# A nanobody against a PaaI family thioesterase

The starting design is a nanobody (VHH) of 121 residues, modelled against a PaaI family thioesterase from Pseudomonadota.

Target sequence: MTPALAQAFLSENFAPWVLALNPTVTEIGERGTTLSIPITPELNRTGGIVSGQAITALADTAMVLACGGHLGAMTPVGTVTLDTQFLRPASGDGLRAVAEVTRAGRSMIFARCTVIAEPRGTPVAMATATFAR

Starting design: QVQLVESGGGLVQAGGSLRLSCAASGFTFSKEDMRWYRQAPGKEREWVAAIMSVKDATYYADSVKGRFTISRDNAKNTVYLQMNSLKPEDTAVYYCNVLLVLPGGIAENYWGQGTQVTVSA

A model of the two together, with the target as the first chain:
Amino acid sequence: MTPALAQAFLSENFAPWVLALNPTVTEIGERGTTLSIPITPELNRTGGIVSGQAITALADTAMVLACGGHLGAMTPVGTVTLDTQFLRPASGDGLRAVAEVTRAGRSMIFARCTVIAEPRGTPVAMATATFAR
Amino acid sequence: QVQLVESGGGLVQAGGSLRLSCAASGFTFSKEDMRWYRQAPGKEREWVAAIMSVKDATYYADSVKGRFTISRDNAKNTVYLQMNSLKPEDTAVYYCNVLLVLPGGIAENYWGQGTQVTVSA
Repeated sequence: MTPALAQAFLSENFAPWVLALNPTVTEIGERGTTLSIPITPELNRTGGIVSGQAITALADTAMVLACGGHLGAMTPVGTVTLDTQFLRPASGDGLRAVAEVTRAGRSMIFARCTVIAEPRGTPVAMATATFAR
Repeated sequence: QVQLVESGGGLVQAGGSLRLSCAASGFTFSKEDMRWYRQAPGKEREWVAAIMSVKDATYYADSVKGRFTISRDNAKNTVYLQMNSLKPEDTAVYYCNVLLVLPGGIAENYWGQGTQVTVSA
């Protein structure tokens, strides 16, 4: 699995509003997946802070890609649970989501993600998810 | 074990220059983004500059753009901050920083001990 293949999968299989975040796959592999988006005014809530919805969509997408990276092939998975904790207000030039699979069982995949605001390197959110395979 | 050791601080008159160094160990230096922060007395620590591992892309806080230059030497595991045209408001303890996302998804900031920069009028 390569970033280019994951980028193509993302472009072909995700909803247009998720693609409107302008996500870029920068790393993908068995050990983890990194997905980045620019911060743009369309993502902000009142007060100039990135909305929790944008952060959650980024984290969910990154963890889905991490499932494919871990398995070595992109396969359909369905989100069963998604929990996002917002650690501090997010601002900057972009968000970097670093996702990994914590456990891949026969029917369920467990993942986590850390979201970092750049260029300052500020952790702004943590997420966990379970996926049906 | 992650270690960051800053040096090169000191007393300088306004308009002067200093070069800070940060020697790093305990991680794969060439693969990580490196940052400088500073903290003036009674204020929150603030970001100053970043240099990315990818293509050595650099970023600066507005207050230092055009005056400060961040650079790195991967052979020496060292990041630098060249500070020119120093102003009294640049007076602070300067910290080197790396953010590592560890196995298990934990993001940890690592900081050096800091080096004092004092700019007299």

Residues are numbered sequentially along each chain, without an antibody numbering scheme. All structures here are computed, and every effect on binding is a prediction rather than a measurement.

The nanobody sits across a set of target strands and a short loop. Its Trp47, Met52 and Tyr59 gather around that loop's Pro119, while its Tyr37 hydrogen-bonds to the backbone of target Arg120. In CDR1, Asp33 and Arg35 lie near target Glu118. CDR3 rests Leu99 and Val101 on the strands, and the backbone of its Gly104 and Gly105 hydrogen-bonds to target Glu100, Arg112 and Thr114.

## Trial 1: L99V and V101Y

Swapping L99V and V101Y into CDR3 makes the design rank far worse than the start. Binder Leu99 originally lies against target Ile116, Gly121 and Pro123, and binder Val101 against target Val98. The variant has no reliable pose, so the cost of shortening one side chain cannot be separated from that of enlarging the other.

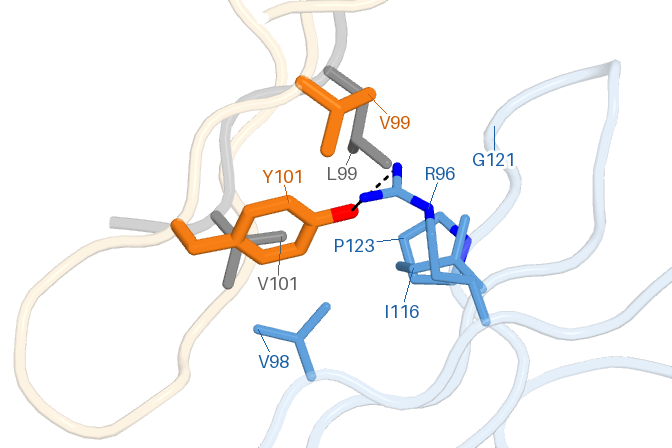
L99V and V101Y near target Val98, Ile116 and Pro123, with old side chains gray, new ones orange and target residues blue. These views use one predicted model apiece and draw its polar contacts as dashes; the text goes by what most predictions agree on, which may be fewer bonds.

## Trial 2: N109D

With N109D in CDR3, computed binding goes up. Binder Asn109 only grazes target Gly121 and Pro123, and the aspartate makes no lasting contact, so the contacts leave the gain unexplained. This variant becomes the running best.

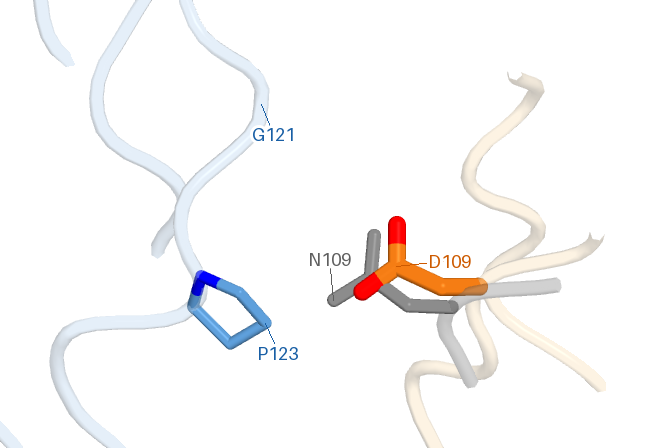
N109D near target Gly121 and Pro123.

## Trial 3: K31T and D33N

The CDR1 swaps K31T and D33N make the design far more likely to bind, by the model. Binder Lys31 has no stable partner, whereas threonine touches and hydrogen-bonds to target Glu27. Binder Asp33 forms a salt bridge with target Arg96 in the running best, but sits close to the like charge of target Glu118. Asparagine gives up the bridge and hydrogen-bonds to that glutamate.

Replacing repulsion with a hydrogen bond plausibly helps, though neither swap is tested alone. Binder Val101 also gains contact with target Thr114 and Ile116. Both swaps are carried forward.

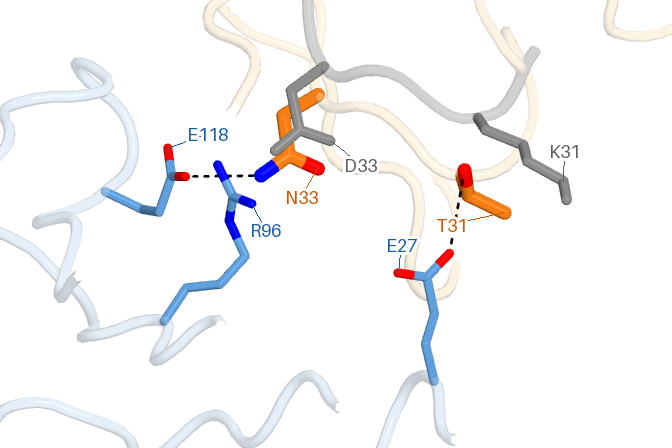
K31T and D33N with target Glu27, Arg96 and Glu118.

## Trial 4: Y59F and L99F

Y59F in CDR2 and L99F in CDR3 are together expected to reduce affinity sharply. Each phenylalanine keeps its predecessor's target partners: Asp93 and Pro119 for position 59, Ile116 and Pro123 for position 99. Elsewhere, binder Val101 leaves target Ile116, and binder Thr31 and Gly105 lose hydrogen bonds. The ring at 99 may displace CDR3, but the pair does not isolate it.

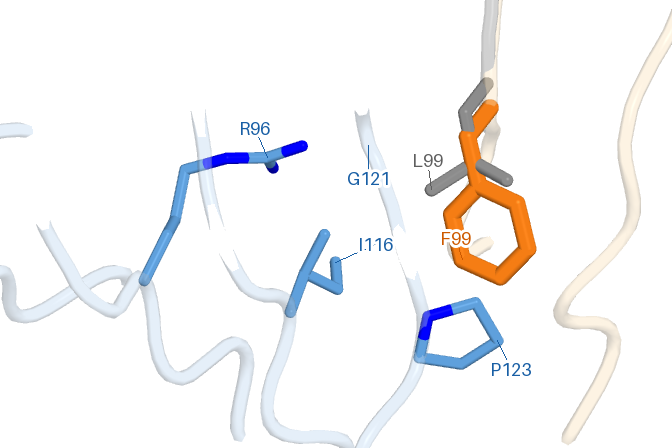
L99F with target Ile116, Gly121 and Pro123.

## Trial 5: Y59H

Y59H ranks about level with the running best. Histidine covers target Asp93 and Pro119 as tyrosine does and adds a hydrogen bond to the aspartate. That bond brings no evident benefit, perhaps because it replaces bonds to water. Tyrosine stays.

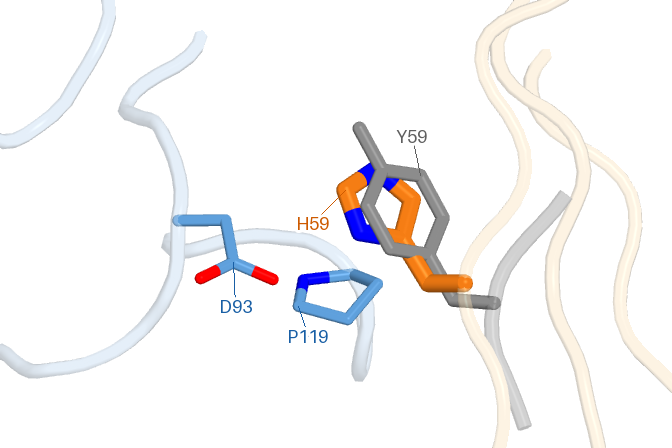
Y59H beside target Asp93 and Pro119.

## Trial 6: R35H and V101W

Computed binding drops steeply with R35H and V101W. Although near the positive target Arg96, binder Arg35 forms a salt bridge with target Glu118, hydrogen-bonds to the backbone of target Pro119 and leans on target Arg120. Binder Val101 fits against target Val98, Thr114 and Ile116. With both replaced, no dependable pose emerges, and either swap could be responsible.

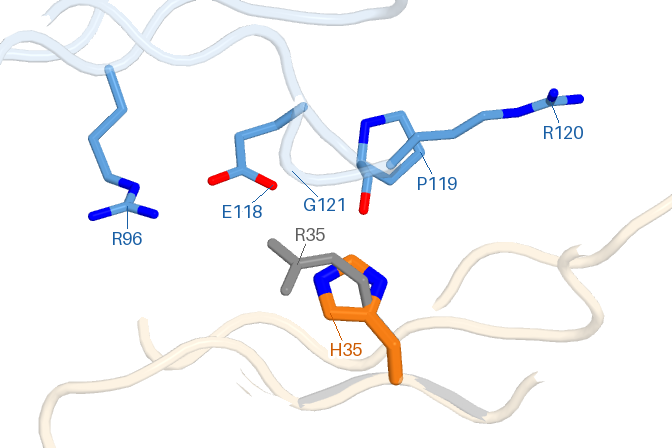
R35H laid onto the earlier design's pose, with target Glu118, Pro119 and Arg120.

## Trial 7: R35F

R35F alone ranks far worse, again without a trustworthy pose. Phenylalanine offers bulk but can supply neither the charge for target Glu118 nor the hydrogen bond to the loop backbone, which suggests that these polar interactions anchor the nanobody.

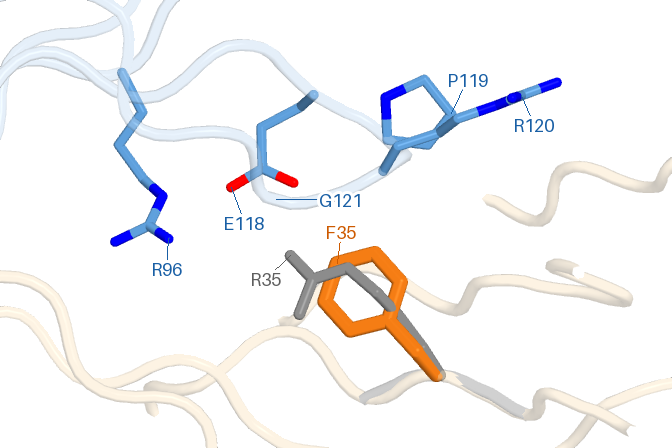
R35F laid onto the earlier design's pose, with target Glu118, Pro119 and Arg120.

## Trial 8: R35N

R35N leaves the design much less likely to bind, by the model. The asparagine only brushes target Pro119, and binder Tyr37 loses its hydrogen bond to the backbone of target Arg120. Polarity alone seems insufficient here without arginine's reach and charge.

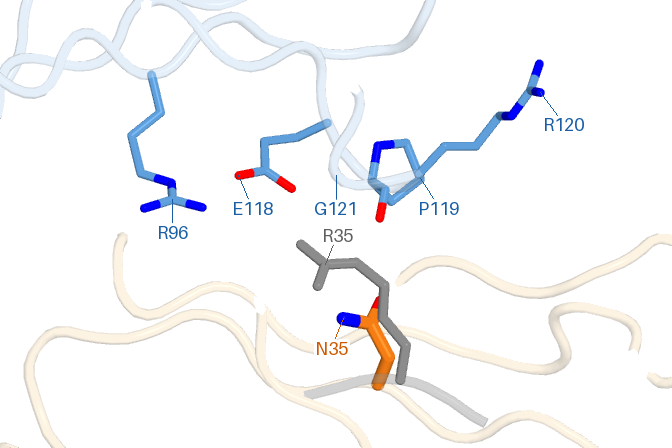
R35N near target Glu118, Pro119 and Arg120.

## Trial 9: N33D and Y59N

The pair N33D and Y59N sends computed binding far down, and the pose becomes uncertain. The first swap restores a negative charge where binder Asn33 hydrogen-bonds to target Glu118. The second removes the ring lying on target Asp93 and Pro119. Both could plausibly hurt.

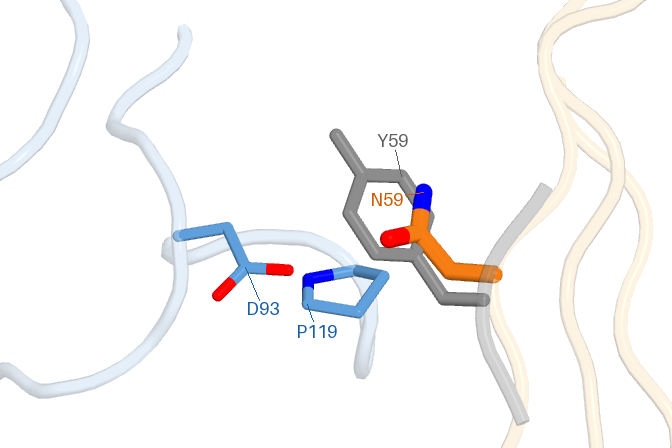
Y59N near target Asp93 and Pro119.

## Trial 10: L99Y

On its own, L99Y is expected to reduce affinity greatly. Leucine nestles against target Ile116 and Pro123, while the tyrosine variant cannot be placed with confidence. A long, rigid ring may not fit this nonpolar patch.

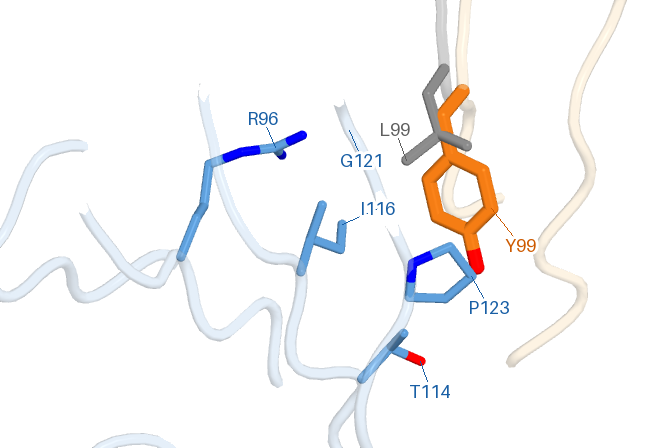
L99Y near target Ile116, Gly121 and Pro123.

## Trial 11: L99E

L99E also ranks far worse and yields no reliable pose. Glutamate is nearer leucine in size, but target Ile116 and Pro123 offer nothing to compensate a buried charge. The site appears to select for chemistry as well as shape.

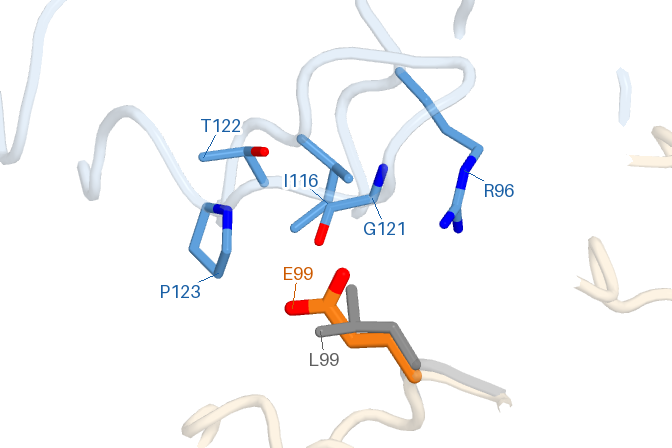
L99E laid onto the earlier design's pose, with target Ile116, Gly121 and Pro123.

## Trial 12: S53V and E108K

S53V in CDR2 and E108K in CDR3 are expected to enhance affinity. Binder Ser53 has no steady partner, but valine settles on target Thr26, and the neighbouring binder Val54 now meets target Thr24. Threonine's methyl group suits such small nonpolar partners. Binder Thr31 loses its hydrogen bond to target Glu27.

Position 108 makes no lasting contact before or after, although reversing its charge could act at a distance, so the credit remains shared. Both swaps join the running best.

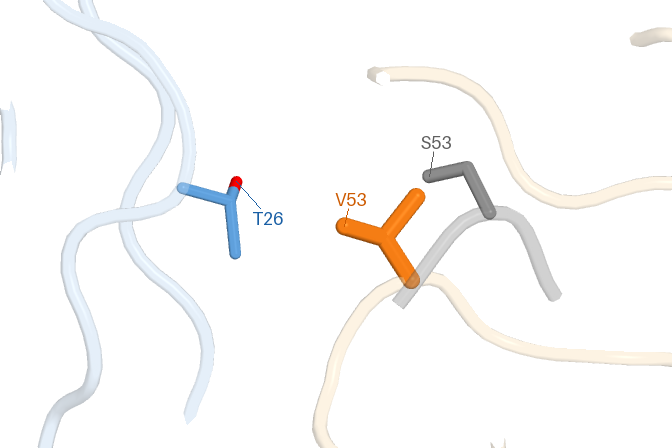
S53V beside target Thr26.

## Trial 13: A50T and V101M

With A50T in CDR2 and V101M, the design ranks much worse. Binder Ala50 hardly reaches target Pro119, whereas threonine presses on it and hydrogen-bonds to its backbone. Binder Met52, however, loses that proline. Methionine at 101 keeps target Val98 and Thr114 but misses Ile116, and a salt bridge between binder Glu32 and target Arg96 disappears. Either larger side chain may disturb the fit.

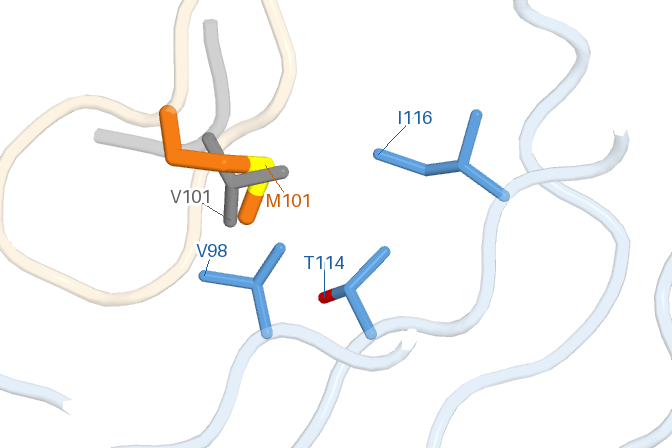
V101M with target Val98, Thr114 and Ile116.

## Trial 14: V54D

Computed binding goes down with V54D. Valine rests on target Thr24, and aspartate touches both Thr24 and Thr26, but binder Glu32 loses its bridge to target Arg96. A carboxylate probably suits this threonine surface less well, despite the wider contact.

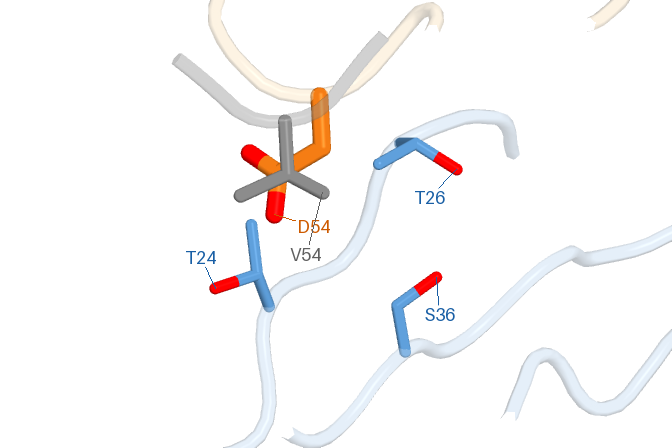
V54D with target Thr24, Thr26 and Ser36.

## Trial 15: Y59F and L99F

Repeated on the current running best, Y59F and L99F again rank far worse. Position 59 keeps its partners. Binder Phe99 retains leucine's contact with target Ile116, adding target Pro123 and a backbone hydrogen bond to target Arg96. As before, binder Val101 loses target Ile116 and binder Gly105 loses target Thr114, consistent with a shifted CDR3.

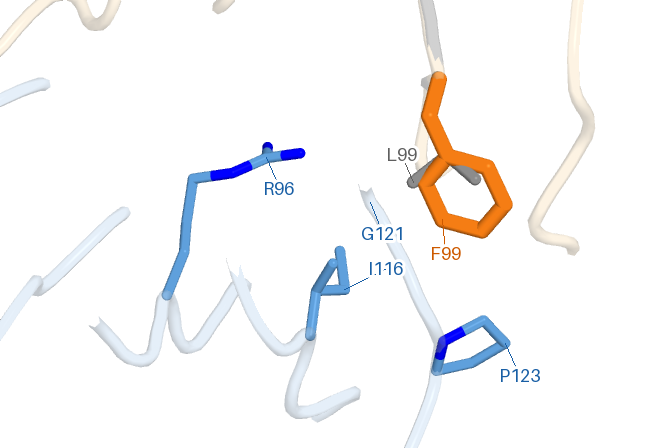
L99F with target Arg96, Ile116 and Pro123.

## Trial 16: V101L

V101L makes binding much less likely, by the model. Leucine touches the same target Val98, Thr114 and Ile116 as valine, yet binder Val53 loses target Thr26 and binder Glu32 loses target Arg96. One extra carbon and a different branch point may be enough to tilt the nanobody.

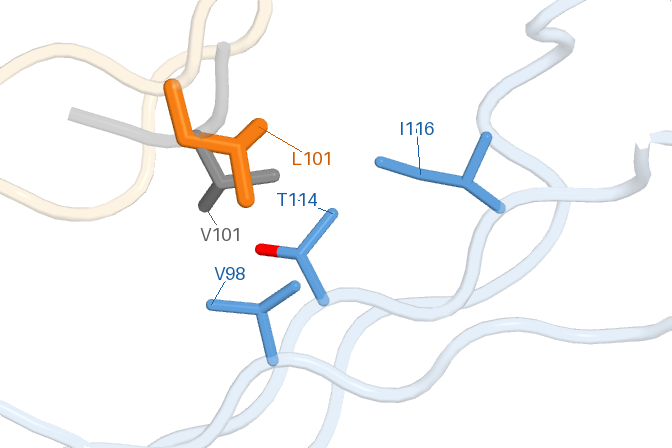
V101L with target Val98, Thr114 and Ile116.

## Trial 17: N33F and R35P

Together, N33F and R35P cause a large fall in computed binding, with no credible pose. They remove both the hydrogen bond and the salt bridge to target Glu118, and proline may also distort the binder's strand.

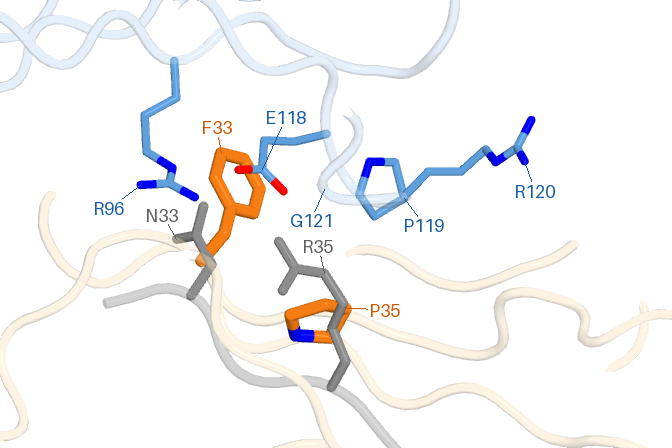
N33F and R35P near target Arg96, Glu118 and Pro119.

## Trial 18: V54N and L99F

V54N with L99F ranks far below the running best. Asparagine gives up valine's contact with target Thr24, while phenylalanine spreads from target Ile116 onto Thr114 and Pro123. Binder Val53 and Glu32 lose their target partners, so a broader local contact again accompanies losses elsewhere. Neither swap is kept.

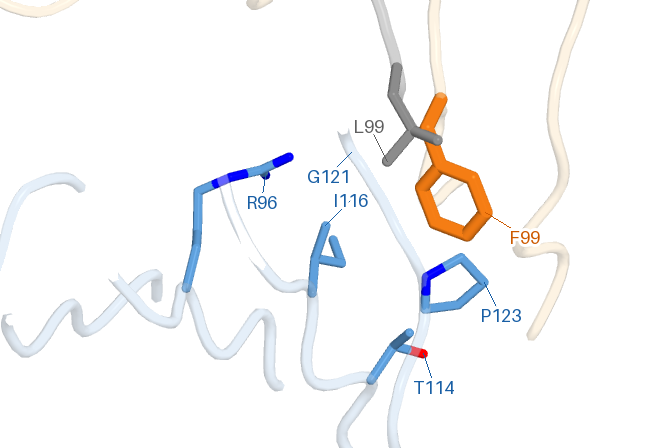
L99F with target Thr114, Ile116 and Pro123.

## The final design

The best design overall comes from trial 12 and carries K31T, D33N, S53V, E108K and N109D. It ranks far better than the start, and its interface is predicted with confidence.

Final design: QVQLVESGGGLVQAGGSLRLSCAASGFTFSTENMRWYRQAPGKEREWVAAIMVVKDATYYADSVKGRFTISRDNAKNTVYLQMNSLKPEDTAVYYCNVLLVLPGGIAKDYWGQGTQVTVSA

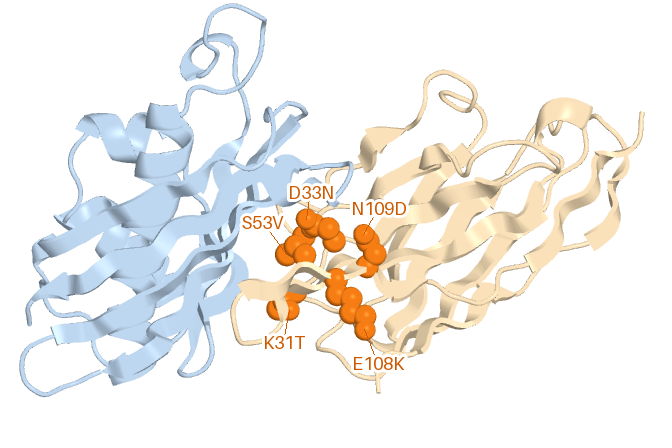
The final complex, with the target pale blue, the binder pale orange and side chains that differ from the start as orange spheres.

## What this target wants from a binder

The predictions favor a long, positive arginine at binder position 35 and a neutral hydrogen-bonding asparagine at 33, both serving target Glu118. Binder Tyr37, Trp47, Met52 and a ring at 59, tyrosine or histidine, surround the loop at target Pro119 and Arg120.

On the strands, the predictions favor compact aliphatic side chains: binder Leu99 on target Ile116, Val101 on target Val98, Thr114 and Ile116, and valines at 53 and 54 on target Thr26 and Thr24. Backbone hydrogen bonds from binder Gly104 and Gly105, the Glu32 bridge to target Arg96 and Thr31 against target Glu27 complete the modelled fit.

The changes to avoid are replacing Arg35, enlarging Val101, putting a ring or an acid at 99, and putting an acid at 54. An added contact is a poor guide when established ones are lost elsewhere.